Target, the DUF559 domain-containing protein from Erythrobacteraceae: MADPQTLLWQHLKDTPKGLQFVRDHEAGGFVLPLYCAEAHLAIEVDDDPFKPKNDSERERWQEQHRVDIMQVPPSHVLRNASEVAAAILDIAGRRKERFAKIG

Starting nanobody, numbered sequentially along the chain: EVQLVESGGGLVKPGGSLRLSCAASGRTSSIMAMAWFRQAPGKEREFVSAITWSDSTEYADSVKGRFTISRDNAKNSLYLQMNSLRAEDTAVYYCAASRLYRRIVREEDMDYWGQGTLVTVSS

Predicted starting complex, target first:
């Protein structure tokens, strides 16, 4: 049985809508589970989005590299992975357009 | 799609209270978080408060202790109880919803927006 991250990955692989995601991208001292560089976006499947605020090294890296890390709970992925993926692709597409205008 | 409709705005004197409501309809099961934003005349729209699928809440510092966000899943409704209102709370208040969550809520991350409801705090 696939875990929620693997289920979500099935919808994000193969560059859907021109958006290239990679799994387990190394970002210095930590790992970005699902990452789209052109959108400056990473996705975590995480039950507890309100983890303690003592993550200043990670926050500094995010600011320095202009990458946002957004969360979805495993329960939403298990309920409907294709719907979660569609939301991710919509947001990533908007972000890709935004960042493309900068360059 | 999700539609959001705000209500409950109006004129109130300083120190008074108002309760805003936001009714959500459509594909509401996909919503991870709902939020209130406000835009005062001549200012940028700013974050007020948010609530997540797990009922965790966030507040802007300017409203902490005076405003309370809540939701009613059975009615697909979001509320903002505003107490001890001040002139600087005068703004159009917007309901917003997102399909993904980010701990620091930003308006650019919202997928759906209401039309807004005007709150005027004036002597």
């Amino acid at each position: 049985m696939a875990d929620p991250q693997t289920l979500l990955w099935q919808h994000l692989k193969d560059t859907p809508k021109g958006l290239q995601f990679v799994r387990d991208h190394e970002a210095g001292g930590f790992v970005l589970p699902l990452y789209c560089a052109e959108a400056h976006l990473a996705i975590e499947v995480d039950d507890d989005p309100f983890k303690p605020k003592n993550d200043s090294e990670r926050e500094r890296w995010q600011e320095q590299h202009r990458v946002d890390i957004m969360q979805v709970p495993p329960s939403h992925v298990l309920r409907n992975a294709s719907e979660v993926a569609a939301a991710i692709l919509d947001i990533a597409g908007r972000r890709k357009e935004r960042f493309a205008k900068i360059g | 799609e999700v539609q959001l409709v705000e209500s409950g705005g109006g004129l109130v004197k300083p120190g008074g209270s108002l309760r805003l409501s936001c009714a959500a309809s459509g594909r509401t099961s996909s919503i991870m978080a709902m939020a209130w934003f406000r835009q005062a005349p001549g200012k940028e729209r700013e974050f007020v408060s948010a609530i997540t699928w797990s009922d965790s809440t966030e507040y802007a510092d300017s409203v902490k202790g005076r405003f309370t966000i809540s939701r009613d899943n059975a009615k697909n409704s979001l509320y903002l109880q505003m107490n001890s209102l001040r002139a600087e709370d005068t703004a159009v208040y917007y309901c917003a919803a997102s399909r993904l969550y980010r701990r620091i809520v930003r308006e650019e991350d919202m997928d759906y927006w209401g039309q807004g409801t005007l709150v005027t705090v004036s002597s």

All structures and binding outcomes here are computed predictions, not measurements.

## Round 1: positions 99 and 100

Changing the binder's arginine 99 to valine and leucine 100 to tyrosine, both in CDR3, is predicted to weaken binding greatly. In the starting design, Arg99 forms a salt bridge with target Asp90, and Leu100 nestles among target Met70, Val72, Ile88 and Ile91. The variant cannot be placed reliably; lost charge pairing and crowding by tyrosine are both possible causes.

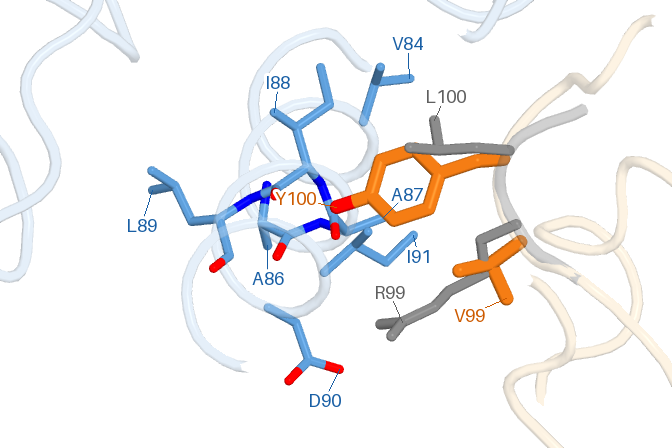
Arginine 99 to valine and leucine 100 to tyrosine on the earlier pose, with old side chains gray, new ones orange, and target residues, including Asp90 and Ile91, blue. Each close-up shows one of several predicted models, with close polar atoms joined by dashes; the text goes by what most predictions agree on, which may be fewer bonds.

## Round 2: positions 100, 101 and 102

With leucine 100 to serine, tyrosine 101 to tryptophan and arginine 102 to serine, the modelled interface deteriorates sharply. Originally, Tyr101 lies against target Pro49 and Phe50, while Arg102 pairs with target Asp68. The new contacts are uncertain, but a small, polar serine probably leaves Leu100's hydrophobic patch poorly covered.

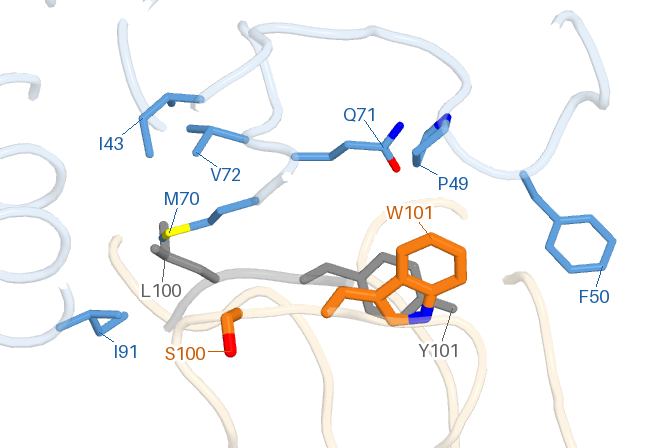
Leucine 100 to serine and tyrosine 101 to tryptophan, near target Phe50, Met70 and Ile91.

## Round 3: positions 103 and 106

Changing arginine 103 to serine and arginine 106 to glutamate is computed to be highly unfavorable. These CDR3 arginines form salt bridges with target Glu59 and Asp68, respectively. No dependable complex emerges, though glutamate would plausibly repel the aspartate that Arg106 attracts.

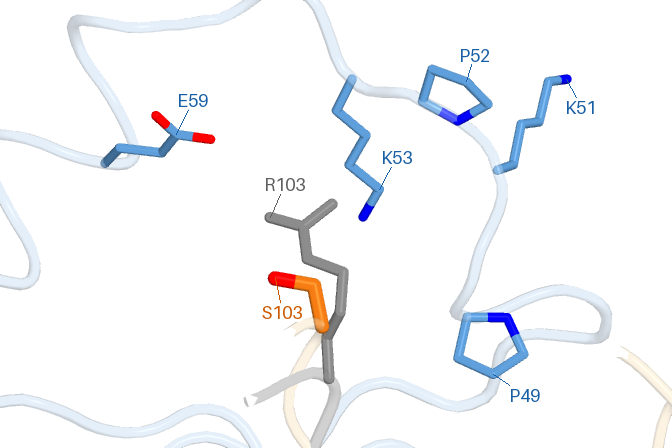
Arginine 103 to serine, with target Lys53 and Glu59.

## Round 4: positions 52 and 99

The variant with threonine 52 to methionine and arginine 99 to glutamate is predicted to bind far worse. Thr52, in CDR2, normally rests on target Phe50. Glu99 could put a negative charge beside target Asp90, but the geometry is unresolved and the longer methionine may also contribute.

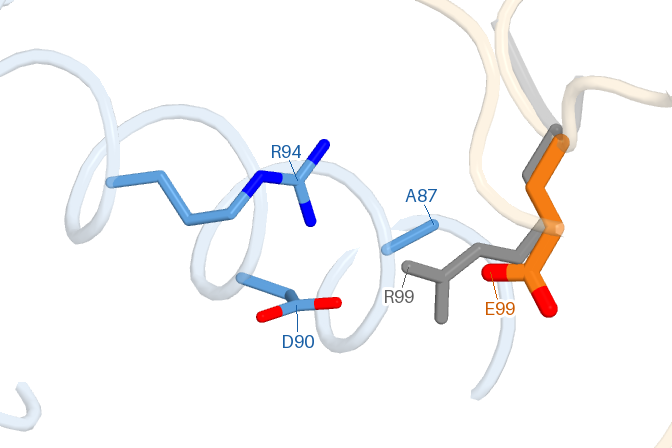
Arginine 99 to glutamate on the earlier pose, beside target Asp90 and Arg94.

## Round 5: positions 52, 58 and 100

Threonine 52 to leucine, glutamate 58 to aspartate and leucine 100 to phenylalanine together are predicted to weaken binding severely. Thr52 and Glu58 both meet target Phe50 from CDR2. The variant has no trustworthy placement. Phenylalanine keeps position 100 hydrophobic, but its flat ring may fit less well than branched leucine.

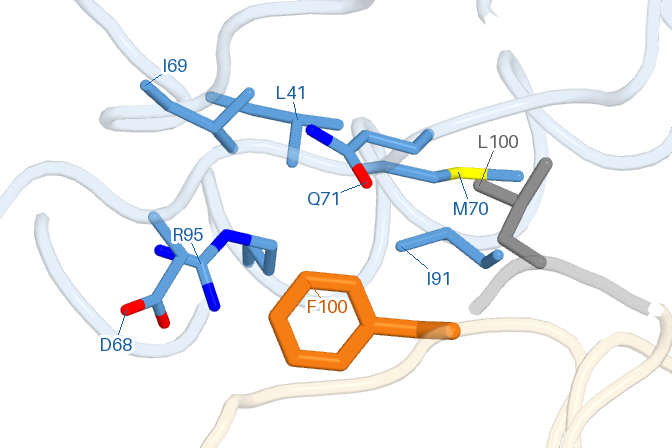
Leucine 100 to phenylalanine, near target Met70 and Ile91.

## Round 6: positions 58, 101 and 111

After changing glutamate 58 to phenylalanine, tyrosine 101 to serine and aspartate 111 to tyrosine, the modelled interface deteriorates greatly. This removes the ring lying against target Pro49 and Phe50, and the CDR3 charge pairing with target Arg94. Either loss could explain why no clear binding mode appears.

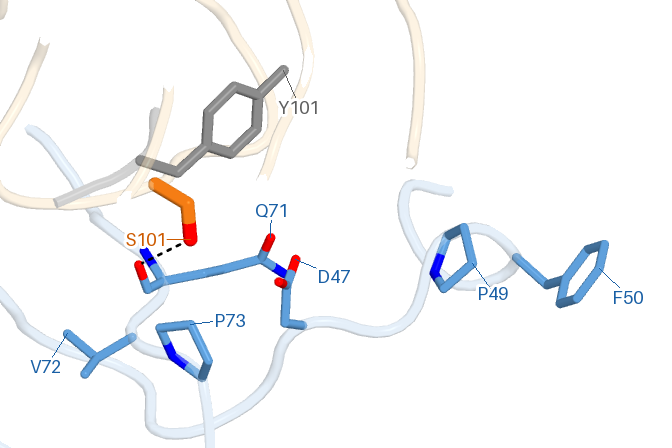
Tyrosine 101 to serine, with target Pro49, Phe50 and Gln71.

## Round 7: positions 53, 99 and 110

Combining tryptophan 53 to valine, arginine 99 to glutamine and methionine 110 to leucine is computed to be very unfavorable. Trp53 in CDR2 leans on target Pro73 and His76, whereas Met110 only grazes target Arg94. The new arrangement is uncertain; losing the large ring or Arg99's salt bridge seems the likeliest cause.

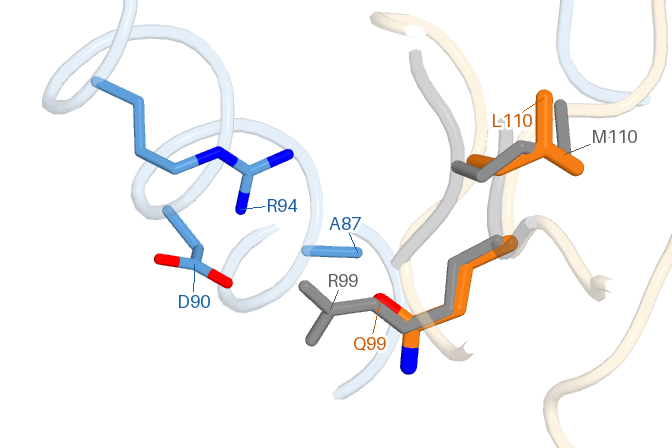
Arginine 99 to glutamine and methionine 110 to leucine on the earlier pose, near target Asp90 and Arg94.

## Round 8: positions 58 and 101

With glutamate 58 to valine and tyrosine 101 to tryptophan, the modelled interface improves, and both changes enter the best design so far. Val58 keeps the contact with target Phe50, offering the ring a nonpolar neighbor.

Trp101 retains tyrosine's contacts with target Pro49 and Phe50 and its backbone pairing with target Gln71, and adds a hydrogen bond to the Pro49 backbone. Elsewhere, Thr52 reaches target Pro49 and Leu100 loses target Val72. Better hydrophobic coverage of the target loop may explain the gain, though neither change is tested alone.

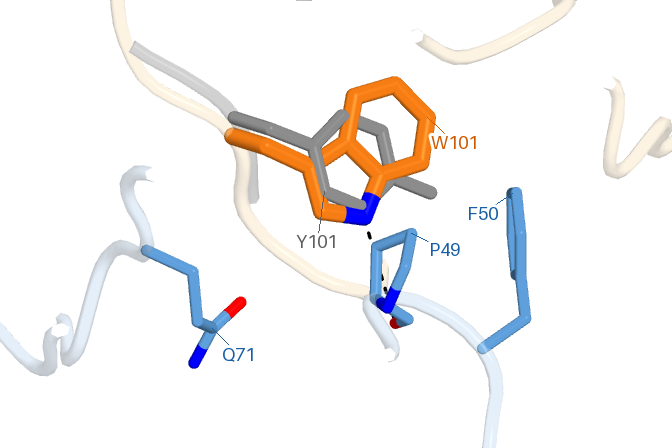
Tyrosine 101 to tryptophan, with target Pro49, Phe50 and Gln71.

## Round 9: positions 52, 58 and 100

Threonine 52 to isoleucine, valine 58 to glutamate and leucine 100 to threonine give a variant predicted to bind much worse than the best design so far. Beforehand, Leu100 touches target Ile43, Met70 and Ile91. The variant's position is unclear, but shorter, polar threonine may underfill that patch, and glutamate returns a charge to a position facing target Phe50.

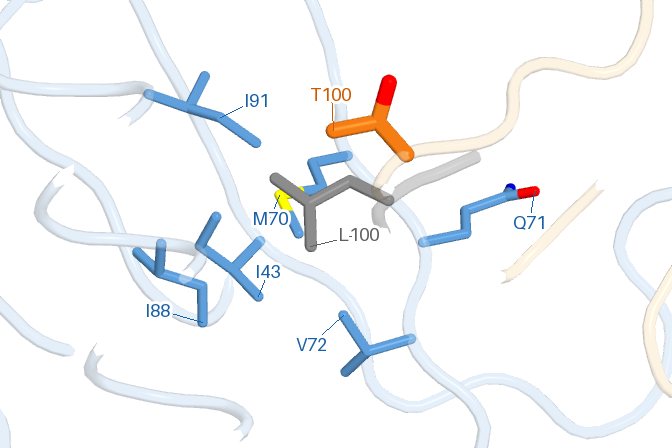
Leucine 100 to threonine, among target Ile43, Met70 and Ile91.

## Round 10: positions 30, 100 and 102

Changing serine 30 to arginine, leucine 100 to serine and arginine 102 to leucine is predicted to weaken binding drastically. Ser30 in CDR1 merely brushes target Glu83, while Leu100 and Arg102 both contact target Met70. Without a reliable structure, the shrunken, polar side chain at 100 is again only a suspect.

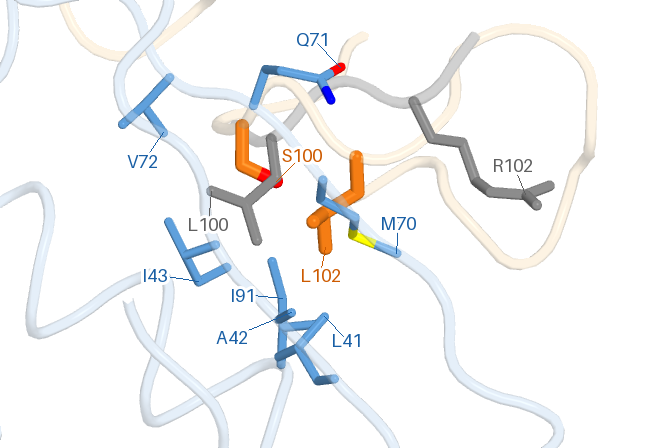
Leucine 100 to serine and arginine 102 to leucine on the earlier pose, near target Ile43 and Met70.

## Round 11: positions 52 and 111

Pairing threonine 52 to valine with aspartate 111 to arginine is computed to be strongly unfavorable. Val52 preserves the contacts with target Pro49 and Phe50. Arg111 gains a salt bridge to target Asp90, but brings positive charge close to target Arg94, the aspartate's former partner.

Trp101 also loses its hydrogen bond to target Pro49, although Trp53 gains contacts with target Asp46, Asp47 and Gln71. Repulsion may matter, but these mixed shifts do not explain so large a decline.

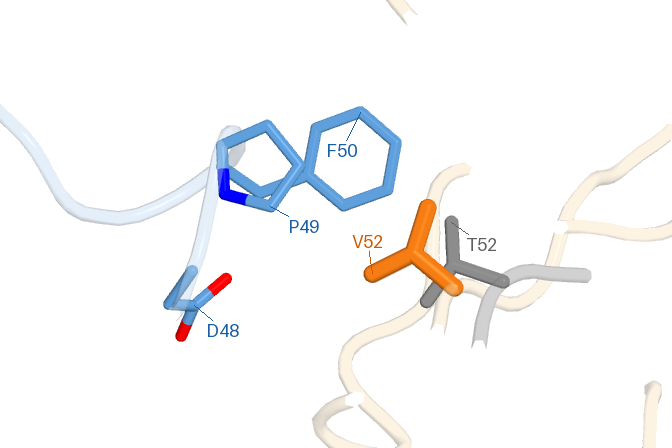
Threonine 52 to valine, beside target Asp48, Pro49 and Phe50.

## Round 12: positions 102 and 106

On changing arginine 102 to tyrosine and arginine 106 to asparagine, the modelled interface deteriorates severely. Both arginines form salt bridges with target Asp68. The variant finds no convincing fit, perhaps because that aspartate loses both positive partners at once.

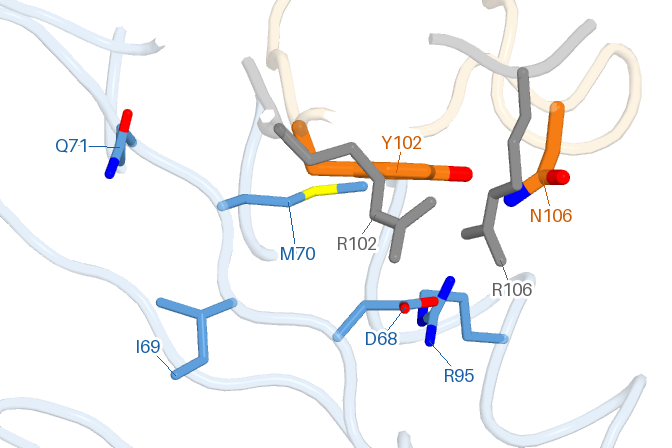
Arginine 102 to tyrosine and arginine 106 to asparagine, near target Asp68, Met70 and Arg95.

## Round 13: positions 27, 99 and 101

With arginine 27 to lysine, arginine 99 to leucine and tryptophan 101 to aspartate, the nanobody is predicted to bind far worse. Arg27 in CDR1 pairs with target Glu83, and lysine conserves its charge. New contacts cannot be assigned, but removing Arg99's charge and Trp101's ring looks more damaging.

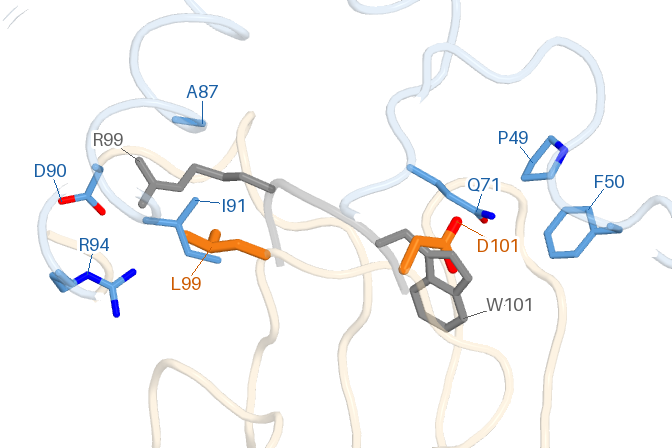
Arginine 99 to leucine and tryptophan 101 to aspartate, with target Pro49, Phe50 and Asp90.

## Round 14: positions 32, 52 and 102

Methionine 32 to serine, threonine 52 to isoleucine and arginine 102 to serine together are predicted to strengthen binding, and all join the best design so far. In CDR1, Ser32 replaces methionine's packing against target Pro73 and His76 with a hydrogen bond to His76. Ile52 stays against target Pro49 and Phe50, with more nonpolar surface. Ser102 trades the salt bridge to target Asp68 for a hydrogen bond to the target's Ile69 backbone, still touching Met70.

Trp53 gains contacts with target Asp47, Gln71 and Val72, while Trp101 loses its hydrogen bond to target Pro49. The small serines may let the loops settle closer while Arg106 still pairs with target Asp68, but individual contributions cannot be separated.

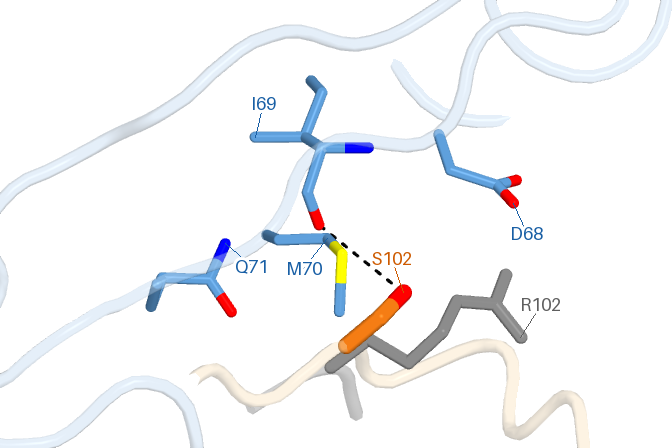
Arginine 102 to serine, beside target Asp68, Ile69 and Met70.

## Round 15: positions 100 and 109

Changing leucine 100 to serine and aspartate 109 to glutamate is computed to be highly unfavorable. In the best design so far, Leu100 sits among target Met70, Ala87, Ile88 and Ile91, and Asp109 in CDR3 pairs with target Arg95 and Arg98. The variant's placement is doubtful. Lost hydrophobic contact is plausible, and the longer glutamate might misalign the salt bridges.

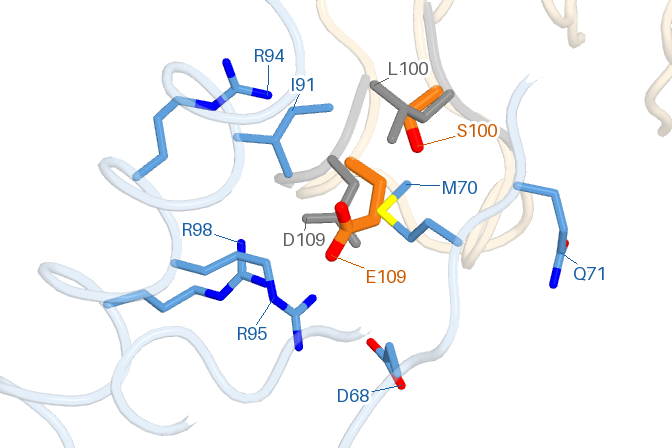
Leucine 100 to serine and aspartate 109 to glutamate on the earlier pose, near target Met70, Arg95 and Arg98.

## Round 16: positions 58 and 100

With valine 58 to tyrosine and leucine 100 to lysine, the modelled interface deteriorates sharply. No well-defined complex results. Lysine would bring charge into leucine's nonpolar surroundings, while tyrosine might crowd target Phe50 where compact valine fits.

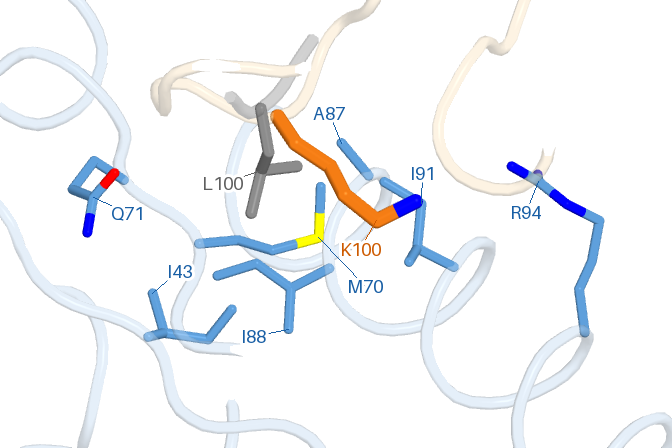
Leucine 100 to lysine on the earlier pose, among target Met70, Ile88 and Ile91.

## Round 17: positions 56, 101 and 103

Serine 56 to arginine, tryptophan 101 to tyrosine and arginine 103 to tryptophan yield a variant predicted to bind much worse. All three original residues touch target Phe50, and their replacements cannot be located with confidence. Since the starting design accommodates Tyr101, crowding at 56 or 103 may contribute.

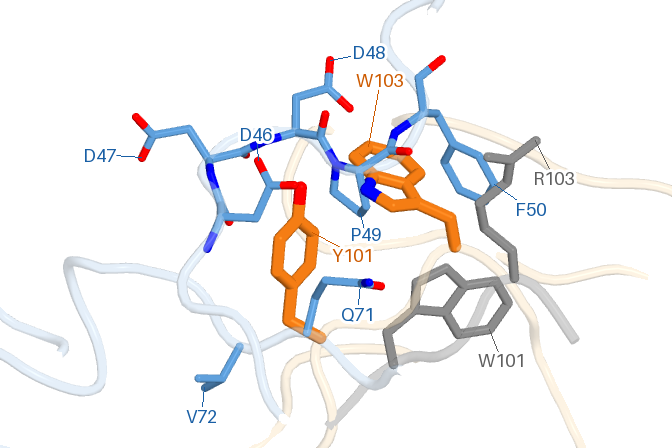
Tryptophan 101 to tyrosine and arginine 103 to tryptophan on the earlier pose, near target Pro49 and Phe50.

## The resulting design

The best design overall comes from round 14 and is predicted to bind far better than the start, with a confidently modelled interface. It carries Val58 and Trp101 from round 8, plus Ser32, Ile52 and Ser102.

Final sequence: EVQLVESGGGLVKPGGSLRLSCAASGRTSSISAMAWFRQAPGKEREFVSAIIWSDSTVYADSVKGRFTISRDNAKNSLYLQMNSLRAEDTAVYYCAASRLWSRIVREEDMDYWGQGTLVTVSS

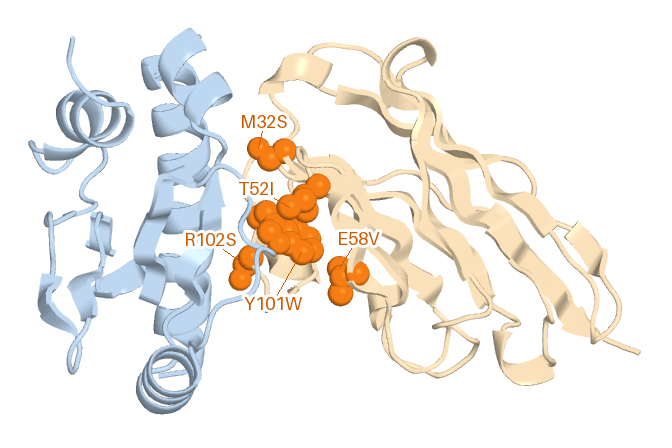
The final complex, with the target pale blue, the binder pale orange and side chains that differ from the start as orange spheres.

## What this target wants

The predictions favor a hydrophobic center: binder Leu100 against target Met70, Ala87, Ile88 and Ile91, and a large aromatic at 101 with aliphatic residues at 52 and 58 around the target's Pro49–Phe50 loop. Trp53 extends this surface toward target Pro73, and small hydrogen-bonding residues suit 32 and 102.

Around that center, the favored design matches charges: binder Arg27, Arg99 and Arg106 meet target Glu83, Asp90 and Asp68, respectively. Binder Asp109 meets target Arg95 and Arg98, and Asp111 meets target Arg94.

The predictions argue against replacing Leu100, putting a small polar residue at 101, or removing or reversing the charges at 99, 106 and 111. These preferences are inferred from combined changes, which can hide acceptable ones: Ile52, Trp101 and Ser102 each first appear in a variant predicted to bind far worse.